Designing a minibinder against a hemerythrin domain

The target is a hemerythrin domain-containing protein from a Tissierellia bacterium. Its site is a largely helical surface where hydrophobic side chains lie among charged and polar ones.

Target sequence: MNISNLTRQHEEIRACMDNVLNYISKNNLADSAADIAKELNMLAGKLKIHLISENDFLYPDLLKSSNLKVKELAEAYMDEMTSIGDKFMKYKDNYNTKTKIESNVDAFIRDTKETFQLLEVRLNKEDKELYPKL

The starting binder, with 69 residues and two helices: MNDDEDEEEELQAIHKKASEMIIKELNKKISKSSFSKEDREAINEEIDGLKDYADHEMKMIKKEIKKRK

Every effect described here rests on a computational assessment of a predicted interface, so neither structures nor outcomes are measured. Each candidate makes substitutions in the template, the best binder so far, and is compared with it.

What happens with D to A at position 48, a second-helix residue with no steady target contact? Predicted binding is improved, and this candidate becomes the template. Alanine makes no steady contact either, so its preference for helices may be the reason.

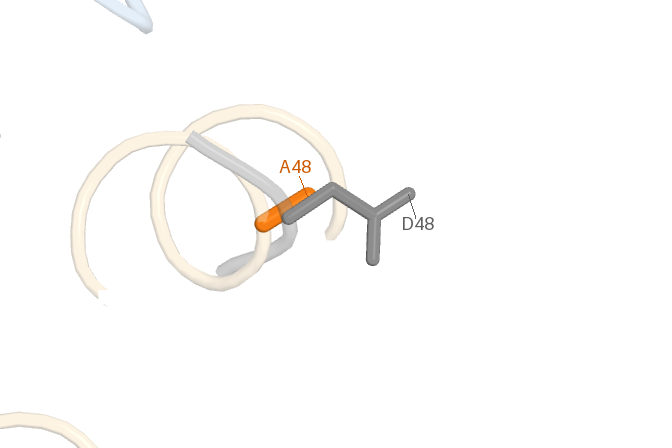
D to A at position 48, with the old side chain gray and the new one orange; target residues, blue in other close-ups, are too distant to appear. In every panel, a dashed line is a polar contact in that particular model; the text follows the consensus of the predictions, so the two can differ.

How does the binder fare with E to R at position 10, which grazes target F57 from the first helix, and L to V at position 50, which rests on target G45 and I49 from the second? The pair is predicted to boost binding and is carried forward. R10 lies against target F57, hydrogen-bonds to the backbone of D56 and F57, and forms a salt bridge with D61, while V50 keeps leucine's partners. A positive charge plausibly suits this acidic patch, though neither substitution is tested alone.

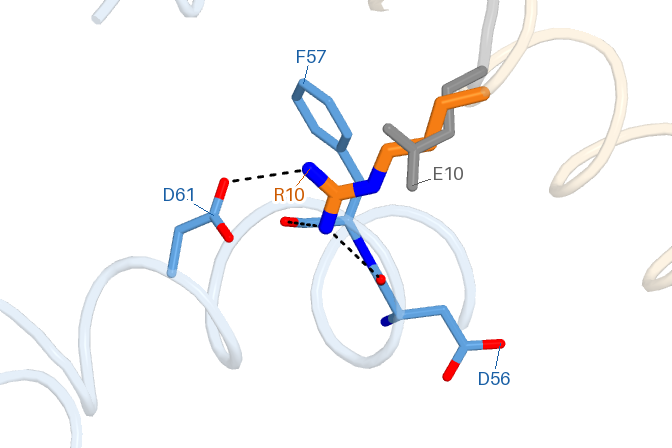
E to R at position 10, with target D56, F57 and D61.

What about E to Q at position 7, S to K at position 19 and H to S at position 56? In the template, E7 touches target F57, S19 skims I49, and H56 hydrogen-bonds to E12. Predicted binding is reduced, so the template stays. Q7 and K19 keep the old contacts, but S56 no longer reaches target E12, and binder Y53 also loses its hydrogen bond there. Those losses are a likely cause.

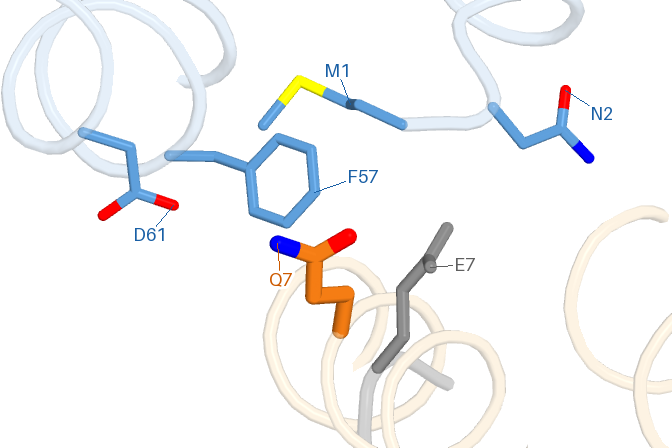
E to Q at position 7, with target M1, N2, F57 and D61.

What if S to K at position 19 comes instead with D to P at position 3 and E to Q at position 45? Binder D3 has no steady contact, and E45 lies against target K38 and N41, hydrogen-bonding to the latter. Predicted binding is improved, and all three enter the template. Their contacts stay as they were and do not explain the gain.

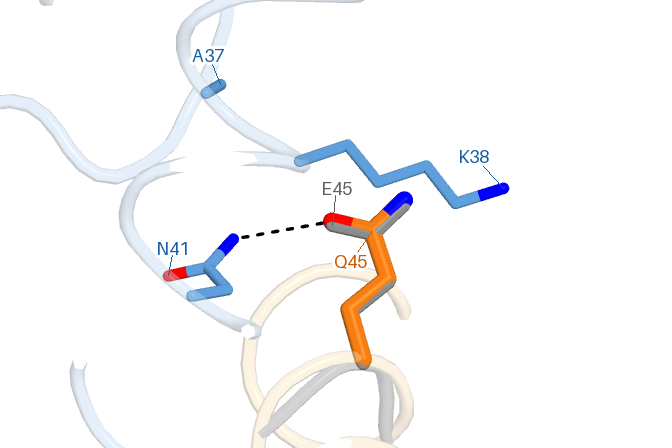
E to Q at position 45, with target A37, K38 and N41.

What follows from E to N at position 38 and Q to Y at position 45? Binder E38 hydrogen-bonds to target K98 and T99, and Q45 to N41. Predicted binding is essentially unchanged, and neither is kept. Those hydrogen bonds vanish, while Y45 adds contact with target M42, which may offset the loss.

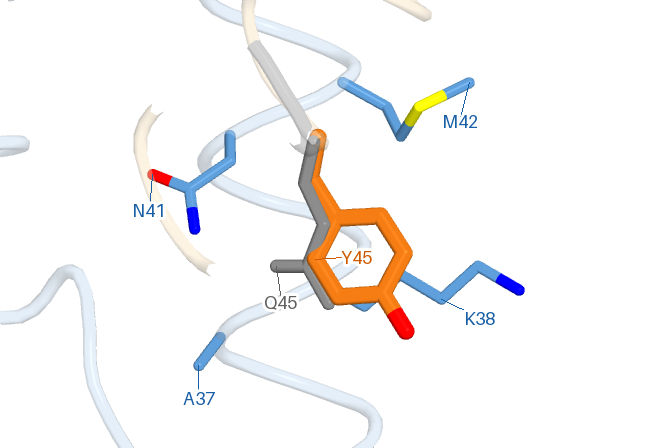
Q to Y at position 45, with target K38, N41 and M42.

What is the effect of Y to F at position 53, whose ring sits among target Q9, E12, K46 and I49 and whose hydroxyl bonds to E12? The substitution is predicted to diminish binding and is dropped. F53 keeps those neighbors and adds target I13, but cannot make the hydrogen bond. Since only the hydroxyl is removed, that bond probably matters.

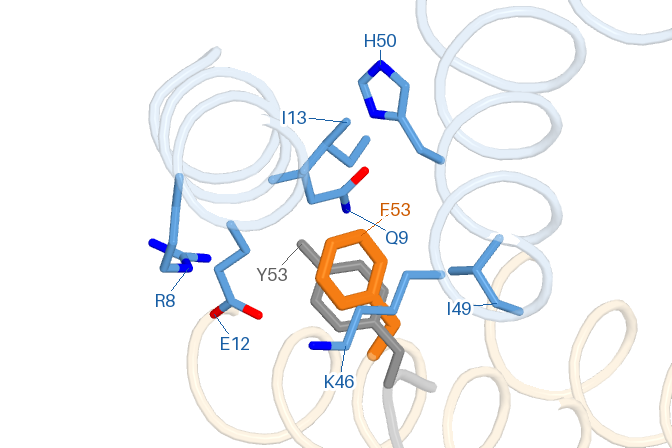
Y to F at position 53, with target Q9, E12, I13, K46 and I49.

How about E to P at position 7, beside target F57, with A to Q at position 42, beside the target's loop residue N96? Predicted binding falls, and the template stands. P7 still touches target F57, and Q42 gains a hydrogen bond to N96 and contact with T97. However, binder E64 loses its salt bridge to target R8, and binder R68 leaves target N2, suggesting that a local gain can come with a costly shift elsewhere.

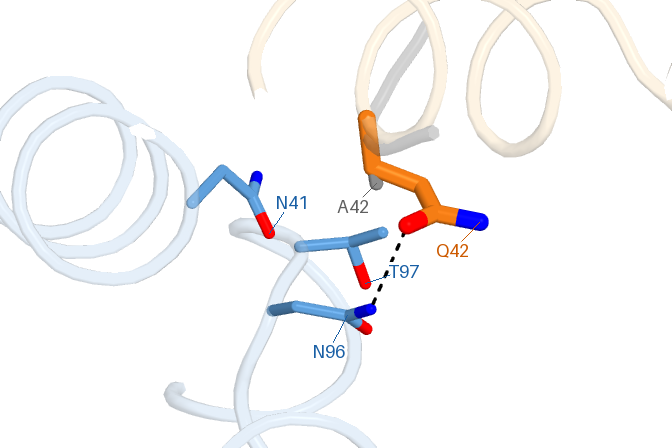
A to Q at position 42, with target N41, N96 and T97.

What does S to A at position 31 do, at a first-helix spot with no lasting target contact? Predicted binding stays about level, so serine remains. Alanine likewise finds no partner on the target.

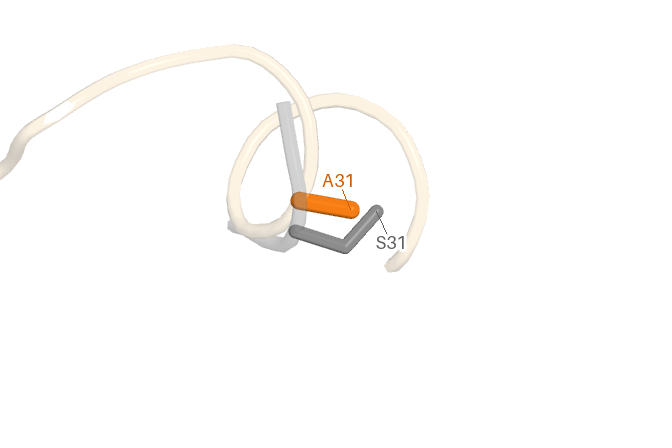
S to A at position 31, with no target residue near enough to draw.

What comes of I to M at position 14 and E to K at position 46? Binder I14 rests against target D56 and F57, and E46 forms salt bridges with target K48 and K92. The pair is predicted to diminish binding and is set aside. M14 reaches further, to target I52 and S53, but K46 puts a positive charge beside the target lysines. Trading attraction for repulsion is the likelier cause.

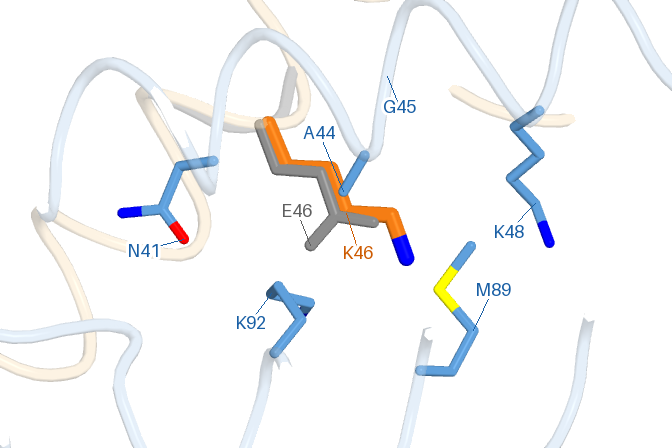
E to K at position 46, with target N41, A44, K48 and K92.

And M to K at position 21, which brushes target I52, with A to V at position 42, against target N96? Predicted binding is reduced, and both are discarded. K21 has no steady contact, while V42 stays on target N96. Binder I22 leaves target I52, and binder E38 loses its bonds to the backbone of target K98 and T99, so either substitution may unsettle a neighbor.

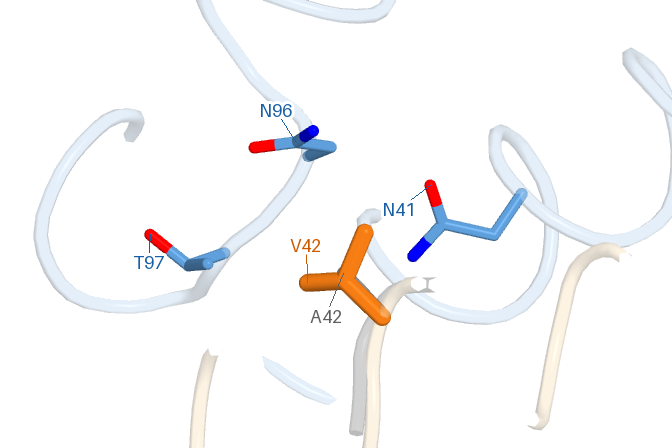
A to V at position 42, with target N41, N96 and T97.

Where do Q to M at position 45 and D to E at position 52 lead? Binder Q45 hydrogen-bonds to target N41, and D52 only skims target M42. There is little change in predicted binding, and the template is retained. M45 touches target K38 and N41 without the hydrogen bond, and E52 remains peripheral, which suggests that the bond is dispensable.

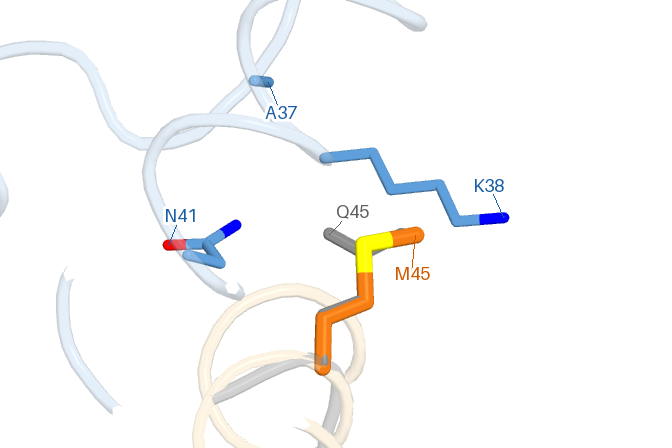
Q to M at position 45, with target A37, K38 and N41.

How does a candidate fare with E to F at position 7, R to I at position 10 and H to R at position 56? Binder E7 and R10 touch target F57, R10 pairs with D61, and H56 bonds to E12. Predicted binding drops sharply, and none is kept. F7 and I10 still meet target F57, and R56 forms a salt bridge with E12, but the bridge to target D61 and binder Y53's hydrogen bond disappear. Both losses may contribute.

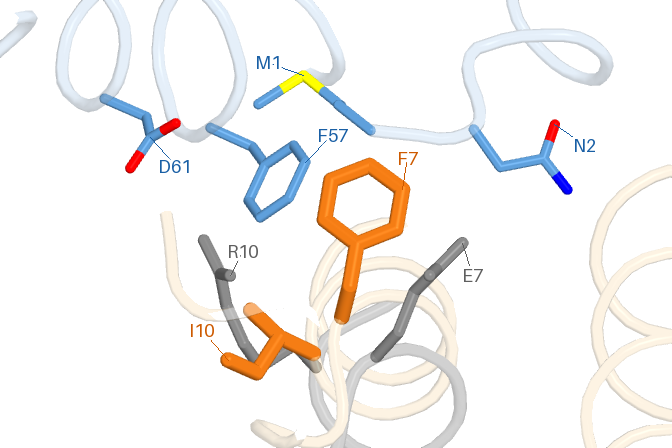
E to F at position 7 and R to I at position 10, with target M1, N2, F57 and D61.

What if I to K at position 14, against target D56 and F57, accompanies Y to F at position 53, a partner of target E12? This is predicted to diminish binding, leaving the template in place. K14 keeps only target F57, F53 again lacks the hydrogen bond, and binder R10 loses target F57 and D61. Lysine may repel the nearby arginine, though the missing hydroxyl could account for the decline alone.

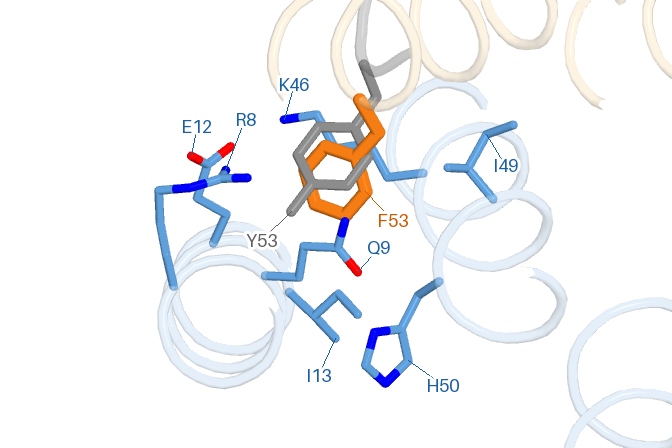
Y to F at position 53, with target Q9, E12, I13, K46 and I49.

What results from R to W at position 10 and E to K at position 57? Binder R10 pairs with target D61, while E57 pairs with target R8 and hydrogen-bonds to Q9. Predicted binding is greatly reduced, and the candidate is dropped. W10 touches target M1 and F57, and K57 turns to N5. Losing salt bridges on both helices probably outweighs these contacts.

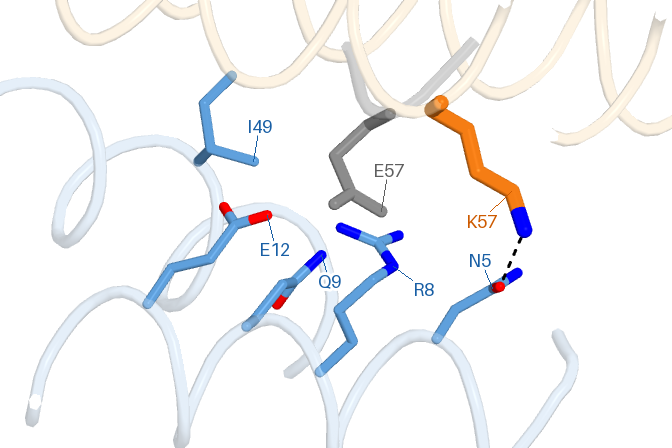
E to K at position 57, with target N5, R8, Q9 and E12.

What about Q to F at position 45, next to target K38 and N41, with H to K at position 56, bonded to target E12? Predicted binding declines, so the template holds. F45 retains only target K38, and K56 forms a salt bridge with E12. Binder Y53 loses its bond to that glutamate, as in the other candidates that replace H56, hinting that histidine helps preserve it.

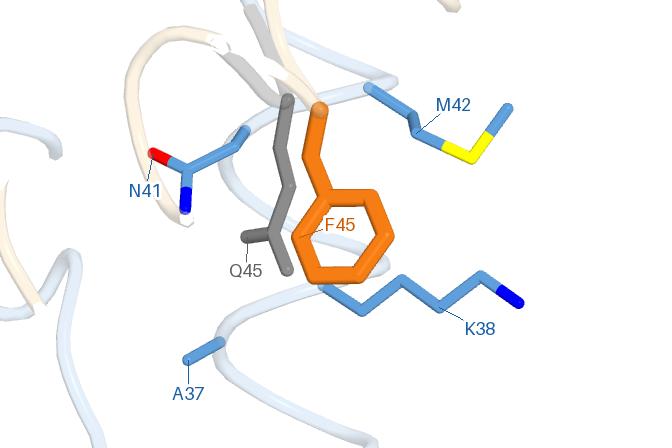
Q to F at position 45, with target K38, N41 and M42.

What happens with K to R at position 17, where the first-helix lysine has no steady partner? Predicted binding is much the same, and lysine stays. R17 gains a salt bridge with target D56, but exposure to water may leave that pairing worth little.

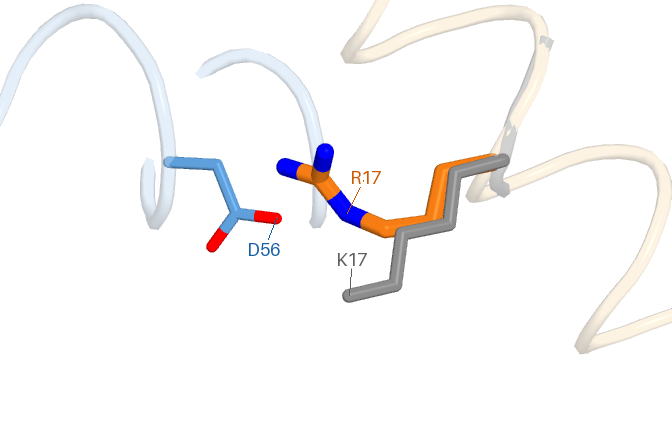
K to R at position 17, with target D56.

How do L to Y at position 26, which grazes target K48, and V to F at position 50, against target G45 and I49, play out? They are predicted to diminish binding and are not adopted. Y26 hydrogen-bonds to target K48, and F50 extends to K48 and I52, while binder I22 loses target I52. The larger rings may crowd the interface.

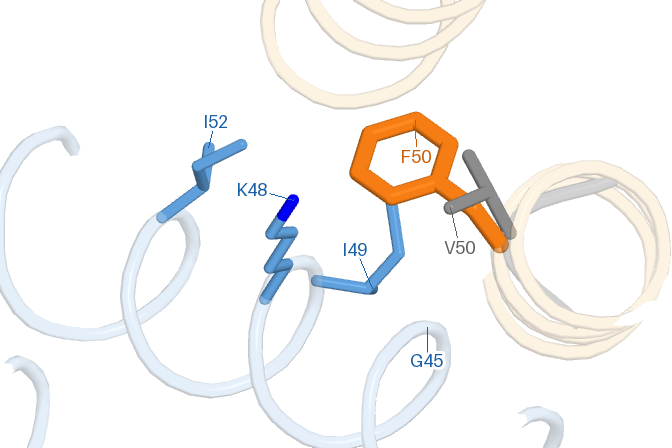
V to F at position 50, with target G45, K48, I49 and I52.

And V to G at position 50, at that same contact with target G45 and I49? Predicted binding falls steeply, so valine remains. G50 makes only glancing contact with target G45, K46 and I49. Glycine probably leaves a cavity and may also loosen the helix.

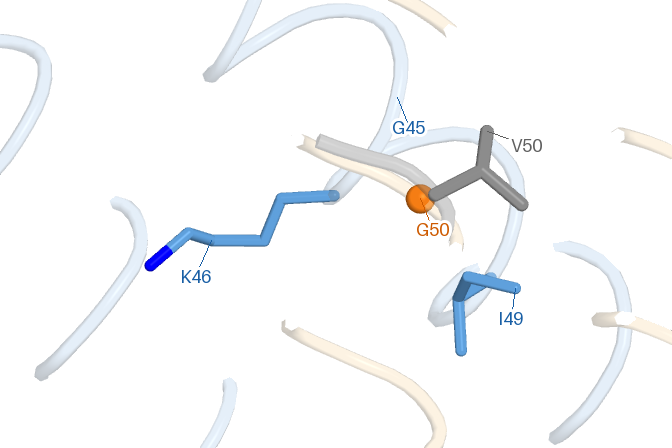
V to G at position 50, with target G45, K46 and I49.

The best design is the fourth candidate, whose predicted binding is far better than the starting binder's and whose interface is modelled with confidence. It carries D to P at position 3, E to R at position 10, S to K at position 19, E to Q at position 45, D to A at position 48 and L to V at position 50.

Final sequence: MNPDEDEEERLQAIHKKAKEMIIKELNKKISKSSFSKEDREAINQEIAGVKDYADHEMKMIKKEIKKRK

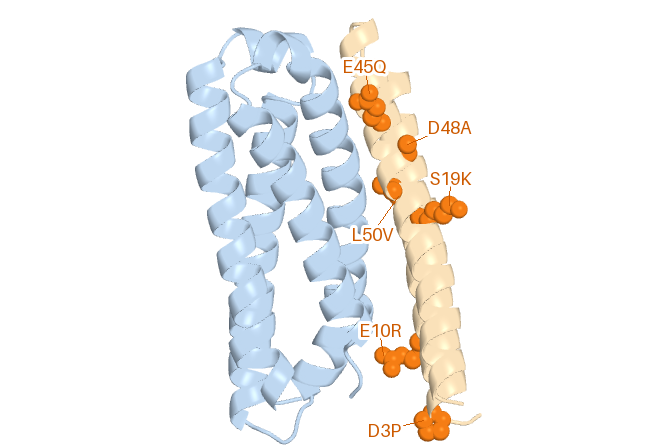
The final complex, with the target pale blue, the binder pale orange and side chains that differ from the start as orange spheres.

For this target, the predictions favor a compact hydrophobic side chain at binder position 50, against target G45 and I49, flanked by nonpolar contacts from binder I14 to target F57 and binder I22 to target I52. They favor tyrosine at position 53 and, less certainly, histidine at 56, both hydrogen-bonding to target E12. Candidates with combined substitutions also point to matched charges: arginine at 10 for target D61, glutamate at 46 for target K48 and K92, and glutamate at 57 for target R8. Away from the interface, alanine is preferred to aspartate at 48, while positions 17, 31 and 45 appear to allow some variation.

The predictions argue against glycine at 50, removing the hydroxyl at 53 and, on the evidence of combined substitutions, a bulky ring at 50 or reversing the matched charges. Added contacts alone do not ensure better predicted binding, especially when existing ones are disturbed.